How can a binder grip a small patch of helix and loop where greasy side chains lie among charged ones? Covering nonpolar surface is generally rewarding, but any charge or backbone group shut away from water needs a new partner. That is the problem posed here by an AP2 domain-containing protein, and the binder is a nanobody with three variable loops, CDR1, CDR2 and CDR3.

Target sequence: MEKQNNRVSVYKGVGWHREQQKWRSSVSQSGVKYDCGYHDSEREAAKARDRKILALGLSKSLQILKPVE

Starting nanobody sequence: QVQLQESGGGLVQAGGSLRLSCAASGRTSSILAMGWFRQAPGKEREFVATIILADDETYYTDSVKGRFTISRDNAKNTVYLQMNSLKPDDTAVYYCAADTPSRYGLFKVSAYAYWGQGTQVTVSS

The predicted pose of the binder on its target:
């Protein structure tokens, strides 16, 4: 299969940014989009999104930083 | 549940330093963050600092940035607040807090289900 410059993440709100060659994450609520920065891995981008959710009290599910049952 | 015990408060001159400790015990595995709030006489309890236990990411209110440092030991049951360059405006009762999984922001009192009894910090001029 051909390698793509556009890569798809299994994490919600995480996408590949072609120009930066990094993973970018964001989270949206009530018409406001919160940028969670650029990261070298999908997992770090997802963690950054989780940190934003926790810090601001957003009504979104955590993907990484949630308690493990 | 979770019990929190603060220590390290006291009287210090302006420009001085204090280190607060907060030991957590009980069912601590569900805690996502621990932090410090403070309450000056006649004022509402306000956010000071918090740390996310999974990755040690820290947050501070603007008035303490560069002066206060929140940290924890390797056992992750004790958090510290190192307070340097203290000012009279820092005078307050300081409370340790621990959250439960919730949808409140970590800068809000309502995000925290467990609280210590508070420790007095008094900064003289």
């Amino acid at each position: 299969m051909e390698k793509q410059n556009n890569r798809v993440s299994v994490y919600k709100g995480v996408g590949w940014h072609r120009e930066q060659q990094k993973w970018r994450s964001s989270v949206s609520q009530s018409g406001v989009k919160y940028d969670c920065g650029y990261h070298d891995s999908e997992r770090e981008a997802a963690k950054a999104r989780d940190r934003k959710i926790l810090a601001l009290g957003l009504s979104k599910s955590l993907q990484i930083l949630k308690p493990v049952e | 549940q979770v019990q929190l015990q603060e220590s390290g408060g006291g009287l210090v001159q302006a420009g001085g330093s204090l280190r607060l400790s907060c030991a957590a015990s009980g069912r601590t595995s569900s805690i996502l963050a621990m932090g410090w709030f403070r309450q000056a006489p006649g004022k509402e309890r306000e956010f000071v600092a918090t740390i996310i236990l999974a990755d040690d990411e820290t947050y501070y209110t603007d008035s303490v940035k560069g002066r206060f440092t929140i940290s924890r030991d390797n056992a992750k049951n004790t958090v510290y607040l190192q307070m340097n360059s203290l000012k009279p405006d820092d005078t307050a009762v300081y409370y340790c807090a621990a959250d439960t999984p919730s949808r409140y922001g970590l800068f809000k009192v309502s995000a925290y289900a467990y609280w210590g009894q508070g420790t007095q910090v008094t900064v003289s001029s």

Residues are numbered sequentially along each chain, without an antibody numbering scheme. All structures and binding effects here are computed, and only experiments could confirm them. Each variant is built on and compared with the baseline, meaning the best design so far.

What happens when the starting nanobody receives I31K in CDR1 together with Y104L and A111G in CDR3? The start has no reliable placement on the target, so the old residues have no contacts to describe. This variant is a far better predicted binder and becomes the baseline. Its Lys31 makes a backbone-to-backbone hydrogen bond with target Val68, its Leu104 rests against target Leu54 and Gly57, and its Gly111 has no consistent contact. Leucine may fit the end of the target helix more easily than tyrosine, but the credit cannot be divided among the three swaps.

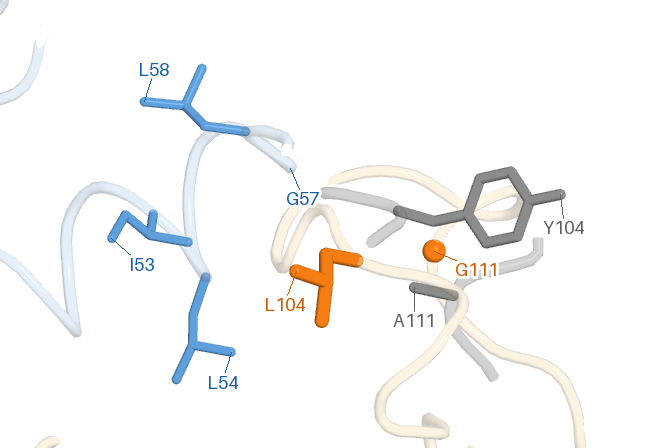
Y104L and A111G are shown with target Ile53, Leu54, Gly57 and Leu58, with old side chains in gray, new ones in orange and target residues in blue. Each close-up shows one of several predicted models, with close polar atoms joined by dashes; a bond that most other predictions lack is treated as absent in the text.

How does G105D fare in CDR3, where the binder's Gly105 hydrogen-bonds through its backbone to that of target Leu54? The swap is computed to be highly unfavorable, and the baseline stands. The variant has no dependable docked position. Aspartate probably crowds a close backbone approach, and it also brings a charge up to a nonpolar surface.

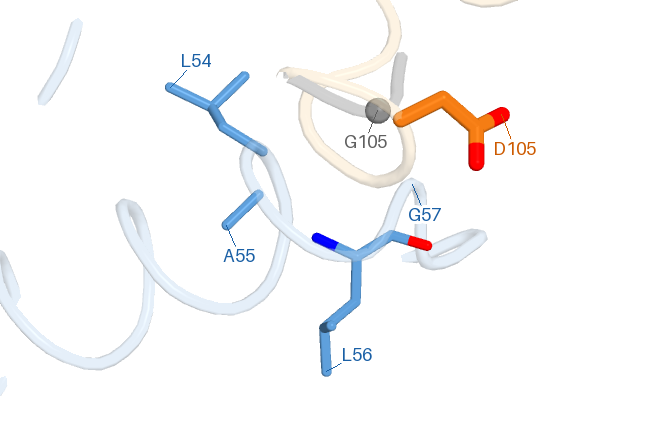
G105D is overlaid on the baseline pose beside target Leu54, Ala55, Leu56 and Gly57.

What does S30I do in CDR1? The binder's Ser30 lies against target Pro67 and hydrogen-bonds to target Glu69. Predicted affinity is much lower, so serine stays. No clear binding mode emerges, plausibly because isoleucine adds bulk and has no hydroxyl to offer the glutamate.

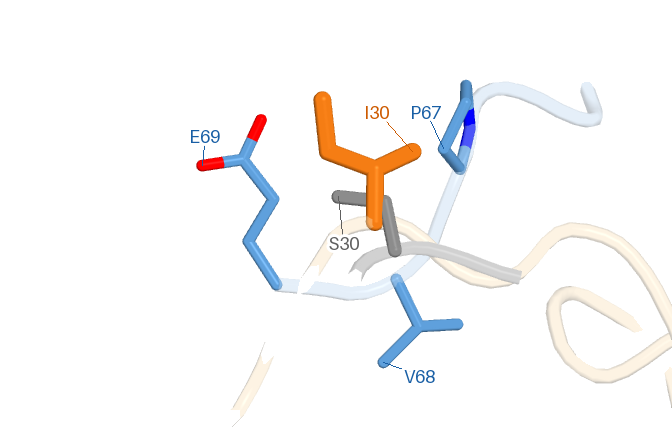
S30I is shown with target Pro67, Val68 and Glu69.

In CDR2, the binder's Glu57 leans on target Arg51, so what follows from shortening it with E57D? The swap is predicted to diminish binding sharply and is dropped. The model can no longer place the nanobody with confidence. Since the charge is unchanged, the likely issue is reach: aspartate may be too short to lie along the arginine.

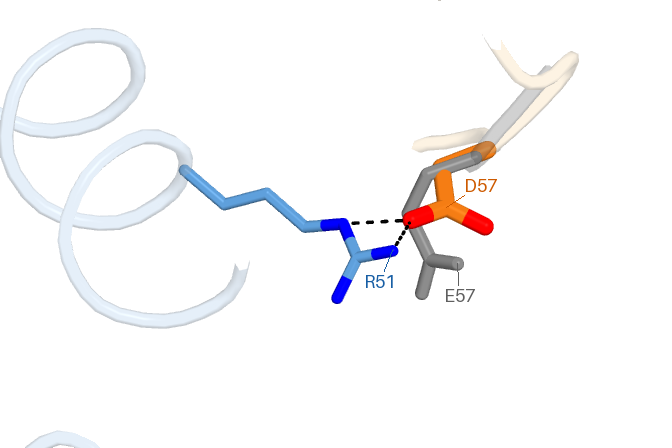
E57D is shown with target Arg51.

What is the effect of L32Q, at a CDR1 leucine nestled among target Leu54, Leu62, Lys66 and Pro67? This variant is a poorer predicted binder and is not kept. Gln32 still meets Leu54 and Pro67 but loses the other two, and the binder's Leu106 loses its backbone hydrogen bond to target Leu54. A polar amide probably fills this greasy hollow less well, with effects that spread to CDR3.

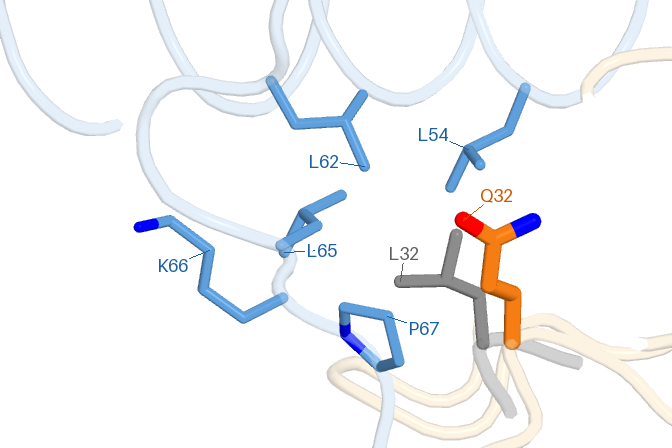
L32Q is shown with target Leu54, Leu62, Leu65, Lys66 and Pro67.

How do L53P, D55T and G105A perform together? In CDR2, Leu53 touches target Val68, while Asp55 forms a salt bridge with target Arg51 and contacts target Leu65; in CDR3, Gly105 has its backbone bond to target Leu54. The combination is predicted to be strongly deleterious and is discarded. It yields no trustworthy complex. Proline restricts the backbone, threonine cannot form a salt bridge and alanine takes up more room than glycine, so any of them could be responsible.

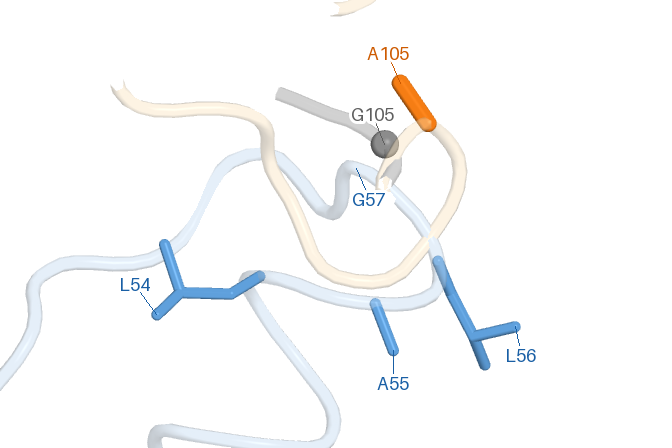
G105A from this variant is superimposed on the baseline pose near target Leu54, Ala55, Leu56 and Gly57.

What comes of combining S29G, L104I and L106I? The binder's Ser29 only grazes target Val68 and Glu69, and its Leu104 sits on target Leu54 and Gly57. Its Leu106 both packs against and forms backbone hydrogen bonds with target Leu54 and Ala55. The result is a much poorer predicted binder, leaving the baseline unchanged. Its placement on the target is uncertain. Isoleucine branches closer to the backbone than leucine and may distort the CDR3 contact, though a loosening of CDR1 by glycine could also contribute.

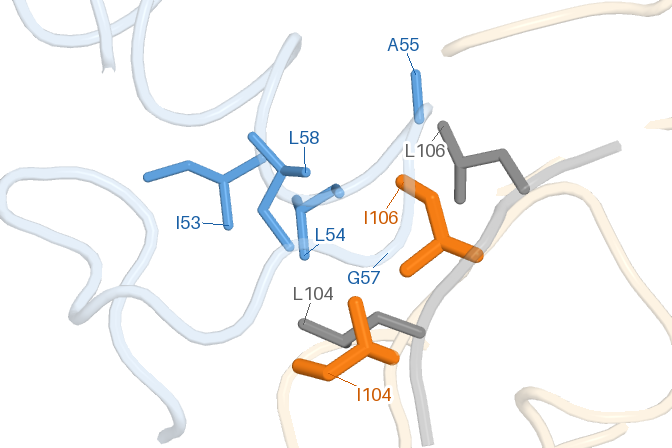
L106I and L104I are shown with target Ile53, Leu54, Ala55, Gly57 and Leu58.

What does G105A do alone, adding one methyl group where the binder's backbone bonds to target Leu54? It is computed to be very unfavorable, and glycine is retained. Again no convincing complex forms, so this swap could by itself account for the earlier triple that contained it. As both alanine and aspartate are disfavored, the position probably needs glycine's small size or its unusual range of backbone angles.

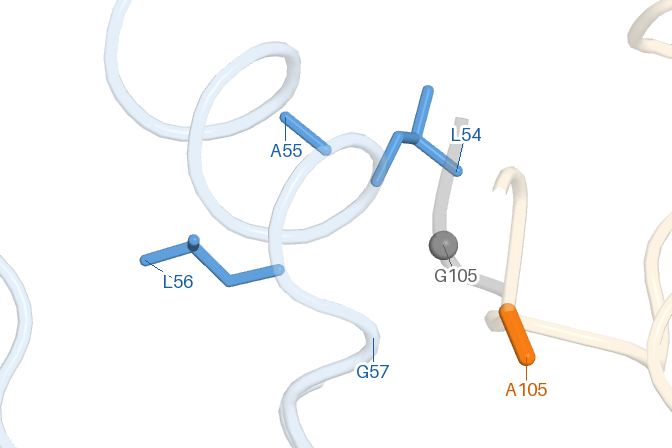
G105A is shown with target Leu54, Ala55, Leu56 and Gly57.

How does K31I, a return to the starting residue, affect a position whose backbone hydrogen-bonds to target Val68? Predicted affinity is lower, so lysine remains. Ile31 makes no lasting contact, the binder's Ser30 comes off target Pro67, and its Leu32 comes off target Leu54 and Leu62. The side chain seems to influence how all of this stretch of CDR1 sits, which suggests that I31K contributed to the first variant's gain.

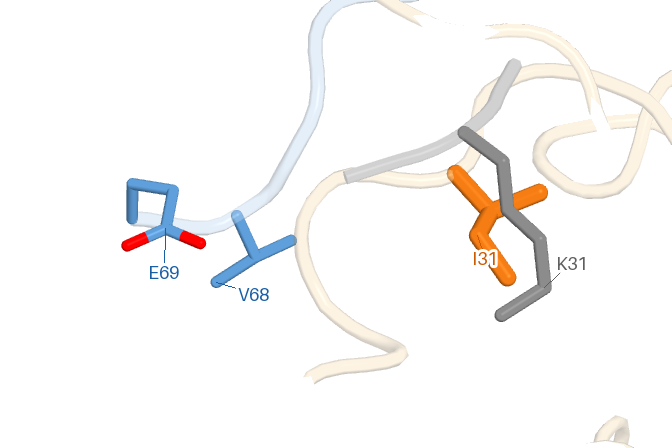
K31I is shown with target Val68 and Glu69.

What about Y59P, at a binder tyrosine on the edge of CDR2 that just brushes target Arg51? The swap is predicted to be highly deleterious and is set aside. No well-defined pose remains. The loss of so faint a contact hardly explains this; proline, which lacks a backbone NH, may disturb the strand that supports the loop.

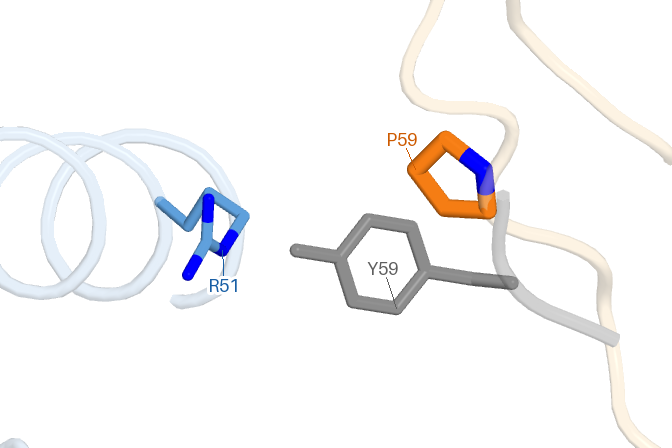
Y59P is shown with target Arg51.

How does CDR2 respond to I52T, A54S and Y59I at once? The binder's Ile52 presses on target Arg51 and Leu54, its Ala54 on target Leu65, and its Tyr59 lightly touches target Arg51. Predicted affinity is far lower, and none of the swaps is carried forward. The variant lacks a reliable docking position. Two swaps put hydroxyls into largely nonpolar contacts and the third removes an aromatic ring, but their effects cannot be separated.

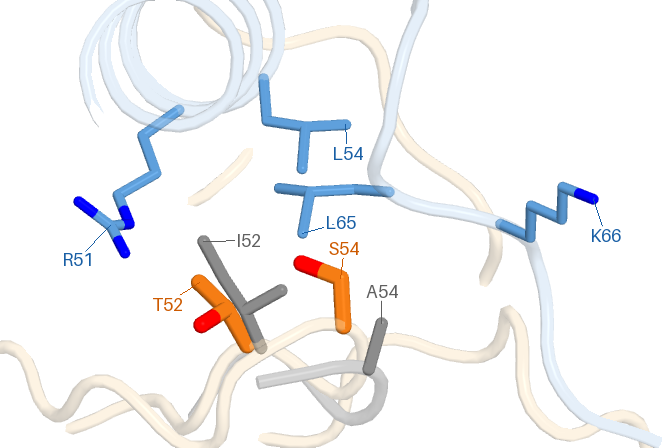
I52T and A54S are laid over the baseline pose with target Arg51, Leu54, Leu65 and Lys66.

What happens with E57Y, which replaces the binder glutamate lying against target Arg51 with a neutral ring? The swap is predicted to boost binding, and this variant becomes the baseline. Tyr57 also packs against Arg51, and the binder's Tyr59 now reaches target Ala55. An aromatic face can lie along an arginine's chain and flat charged tip. Together with the aspartate result, this suggests that reach and contact area matter more here than negative charge.

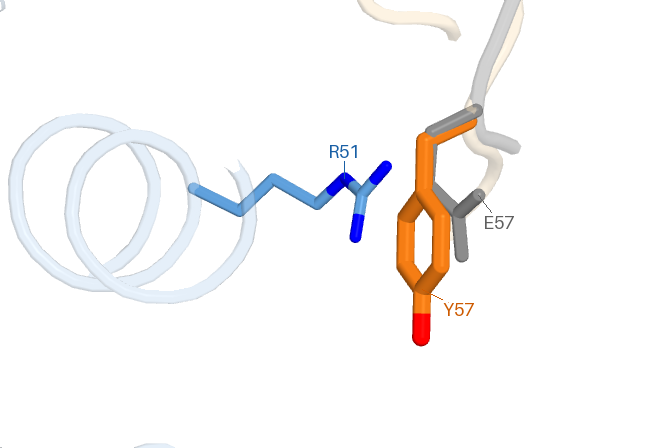
E57Y is shown with target Arg51.

What is the combined effect of K31T, Y57E and R103N? The binder's Lys31 has its backbone bond to target Val68, Tyr57 covers target Arg51, and Arg103 in CDR3 skims target Gly57, Leu58 and Lys60. The set is computed to be strongly unfavorable and is not adopted. The model finds no secure placement. Y57E undoes the preceding gain, and threonine branches like the isoleucine disfavored at position 31, so the role of R103N is unresolved.

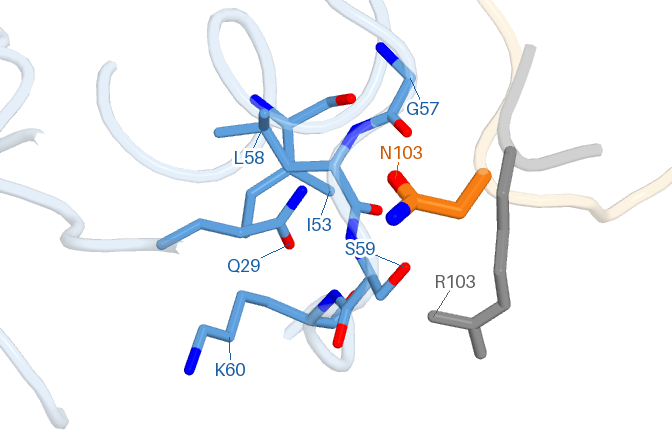
R103N from this variant is overlaid on the baseline pose near target Gly57, Leu58, Ser59 and Lys60.

Where do Y57W, Y59Q and R103D lead? In the baseline, Tyr57 rests on target Arg51, Tyr59 rests on target Ala55, and Arg103 makes glancing contact with target Gly57, Leu58 and Lys60. This variant is a far poorer predicted binder, and the baseline holds. Trp57 still meets Arg51 and Asp103 gains a hydrogen bond to target Ser59, but Gln59 has no steady partner. The new bond evidently does not offset the cost, which may come from losing Tyr59, though no swap is isolated.

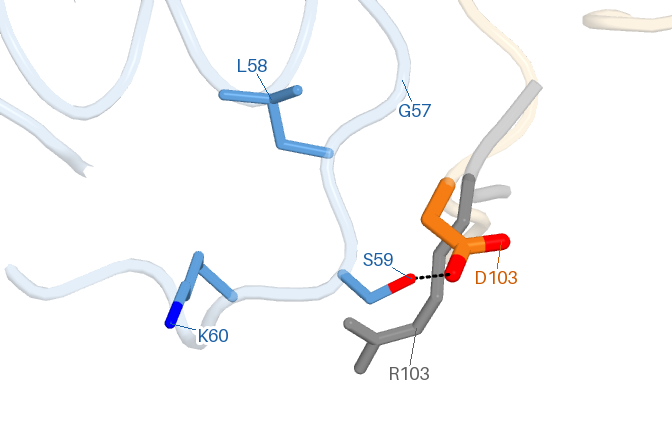
R103D is shown with target Gly57, Leu58, Ser59 and Lys60.

How do Y57T, Y59E and L106M fare as a group? The binder's two tyrosines contact target Arg51 and Ala55 respectively, while its Leu106 packs against target Leu54 and Ala55 and bonds to the backbone of Ala55. Together the swaps are predicted to diminish binding greatly, and all are dropped. No credible complex is obtained. Removing both rings probably strips away useful surface, while the effect of the more flexible methionine cannot be judged separately.

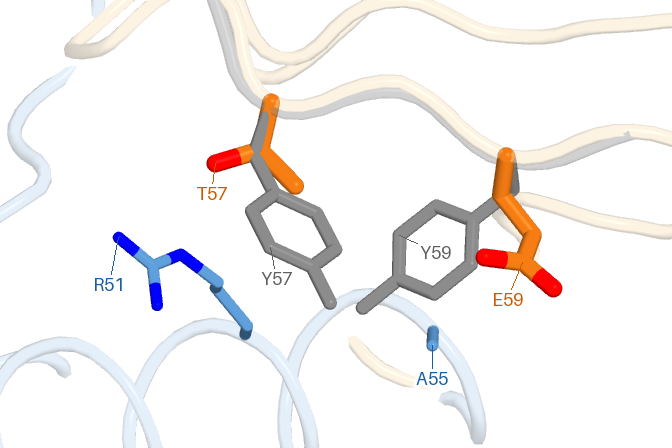
Y59E and Y57T are superimposed on the baseline pose with target Arg51 and Ala55.

What does the single swap Y59D do, given that the binder's Tyr59 touches target Ala55 and lies near target Arg51? Predicted affinity is much lower, so tyrosine stays. Asp59 makes no consistent target contact, despite the nearby positive charge. A short, charged side chain seems a poor substitute for the broad ring.

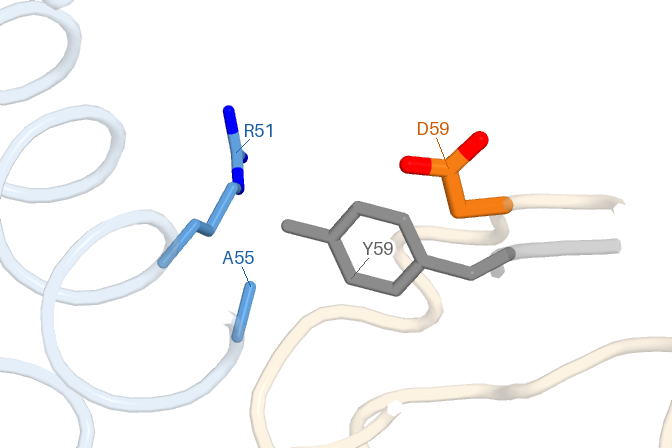
Y59D is shown with target Arg51 and Ala55.

And what of Y59R, which puts a long, positive side chain in place of the same tyrosine on target Ala55? The swap is computed to be very unfavorable and is also rejected. Arg59 finds no stable contact either. With both charges and proline disfavored, the likely requirement is the ring itself, whether for meeting the target or for bracing the binder's loops.

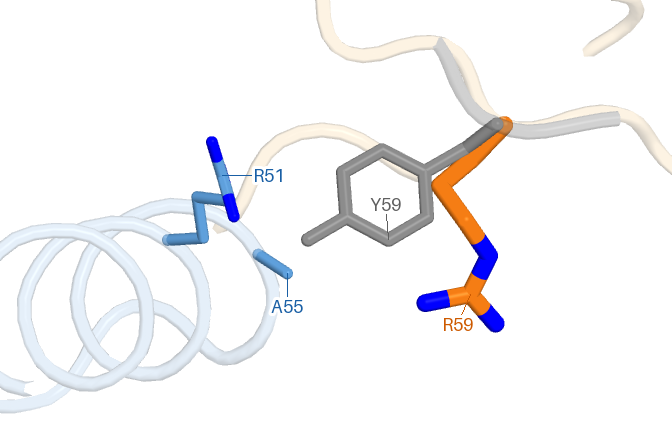
Y59R is shown with target Arg51 and Ala55.

How does D55F play out, where the binder's Asp55 forms a salt bridge with target Arg51 and touches target Leu65? It is predicted to be severely deleterious, and aspartate is kept. The nanobody no longer has a well-supported pose. Phenylalanine might suit a neighboring leucine, but it probably crowds the site and leaves the arginine without its charged partner.

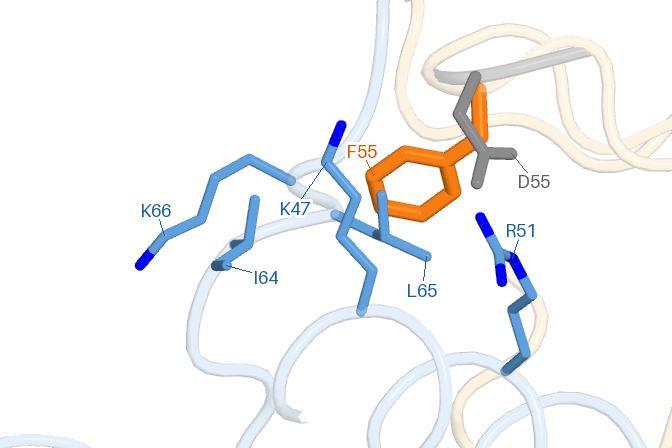
D55F is laid over the baseline pose with target Lys47, Arg51, Ile64, Leu65 and Lys66.

What results from D99M, at a CDR3 aspartate with no regular target contact? The swap is predicted to boost binding greatly, and the variant becomes the baseline. Met99 only brushes target Leu54, but the binder's Leu104 regains contact with target Gly57 and its Gly105 regains the backbone bond to Leu54, while its Tyr59 leaves target Ala55. The direct contact seems too faint to explain the gain. More likely, replacing a charge near the greasy center of the interface helps CDR3 settle against the helix.

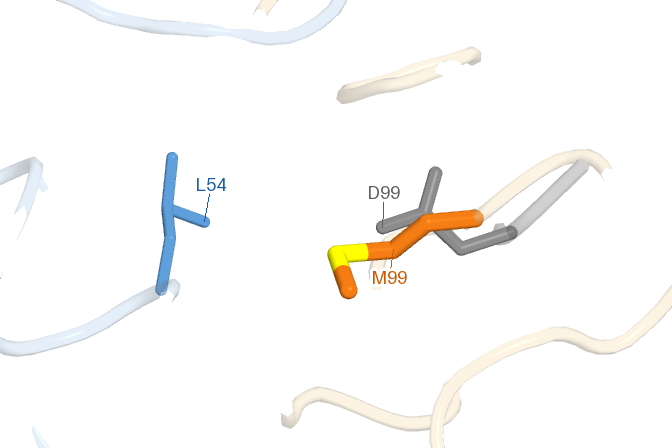
D99M is shown with target Leu54.

That variant is the best design overall and a far better predicted binder than the start, with a confidently modelled interface. It carries I31K, E57Y, D99M, Y104L and A111G.

Final nanobody sequence: QVQLQESGGGLVQAGGSLRLSCAASGRTSSKLAMGWFRQAPGKEREFVATIILADDYTYYTDSVKGRFTISRDNAKNTVYLQMNSLKPDDTAVYYCAAMTPSRLGLFKVSGYAYWGQGTQVTVSS

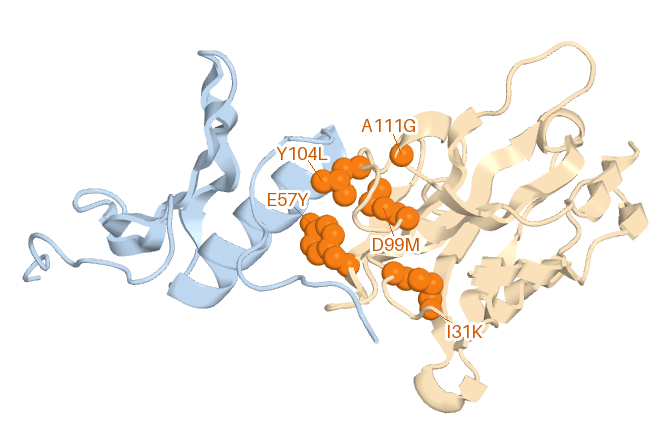
The final complex is shown with the target in pale blue, the binder in pale orange and the side chains that differ from the start as orange spheres.

The predictions favor a binder that covers target Leu54 and Ala55 with nonpolar side chains while pairing with their backbone. In CDR3, that means glycine at 105 and leucine at 106 for the hydrogen bonds, with Leu104 on target Gly57, Phe107 on target Ala55, Pro101 on target Pro67 and methionine in preference to aspartate at 99. In CDR1, they favor leucine at 32 to fit among target Leu54, Leu62 and Pro67, lysine over isoleucine at 31 for the backbone bond to target Val68, and serine over isoleucine at 30.

Around target Arg51, the favored CDR2 supplies a salt bridge from Asp55 and an aromatic surface from Tyr57, with Tyr59 preserved even though it has no steady contact in the final model. Its Ile52, Leu53 and Ala54 add nonpolar contacts with target Leu54, Val68 and Leu65 respectively, although none was varied alone. The predictions argue against adding a side chain at binder position 105, making position 32 polar, shortening position 57, trading the charge at 55 for bulk, or putting a charge or proline at 59.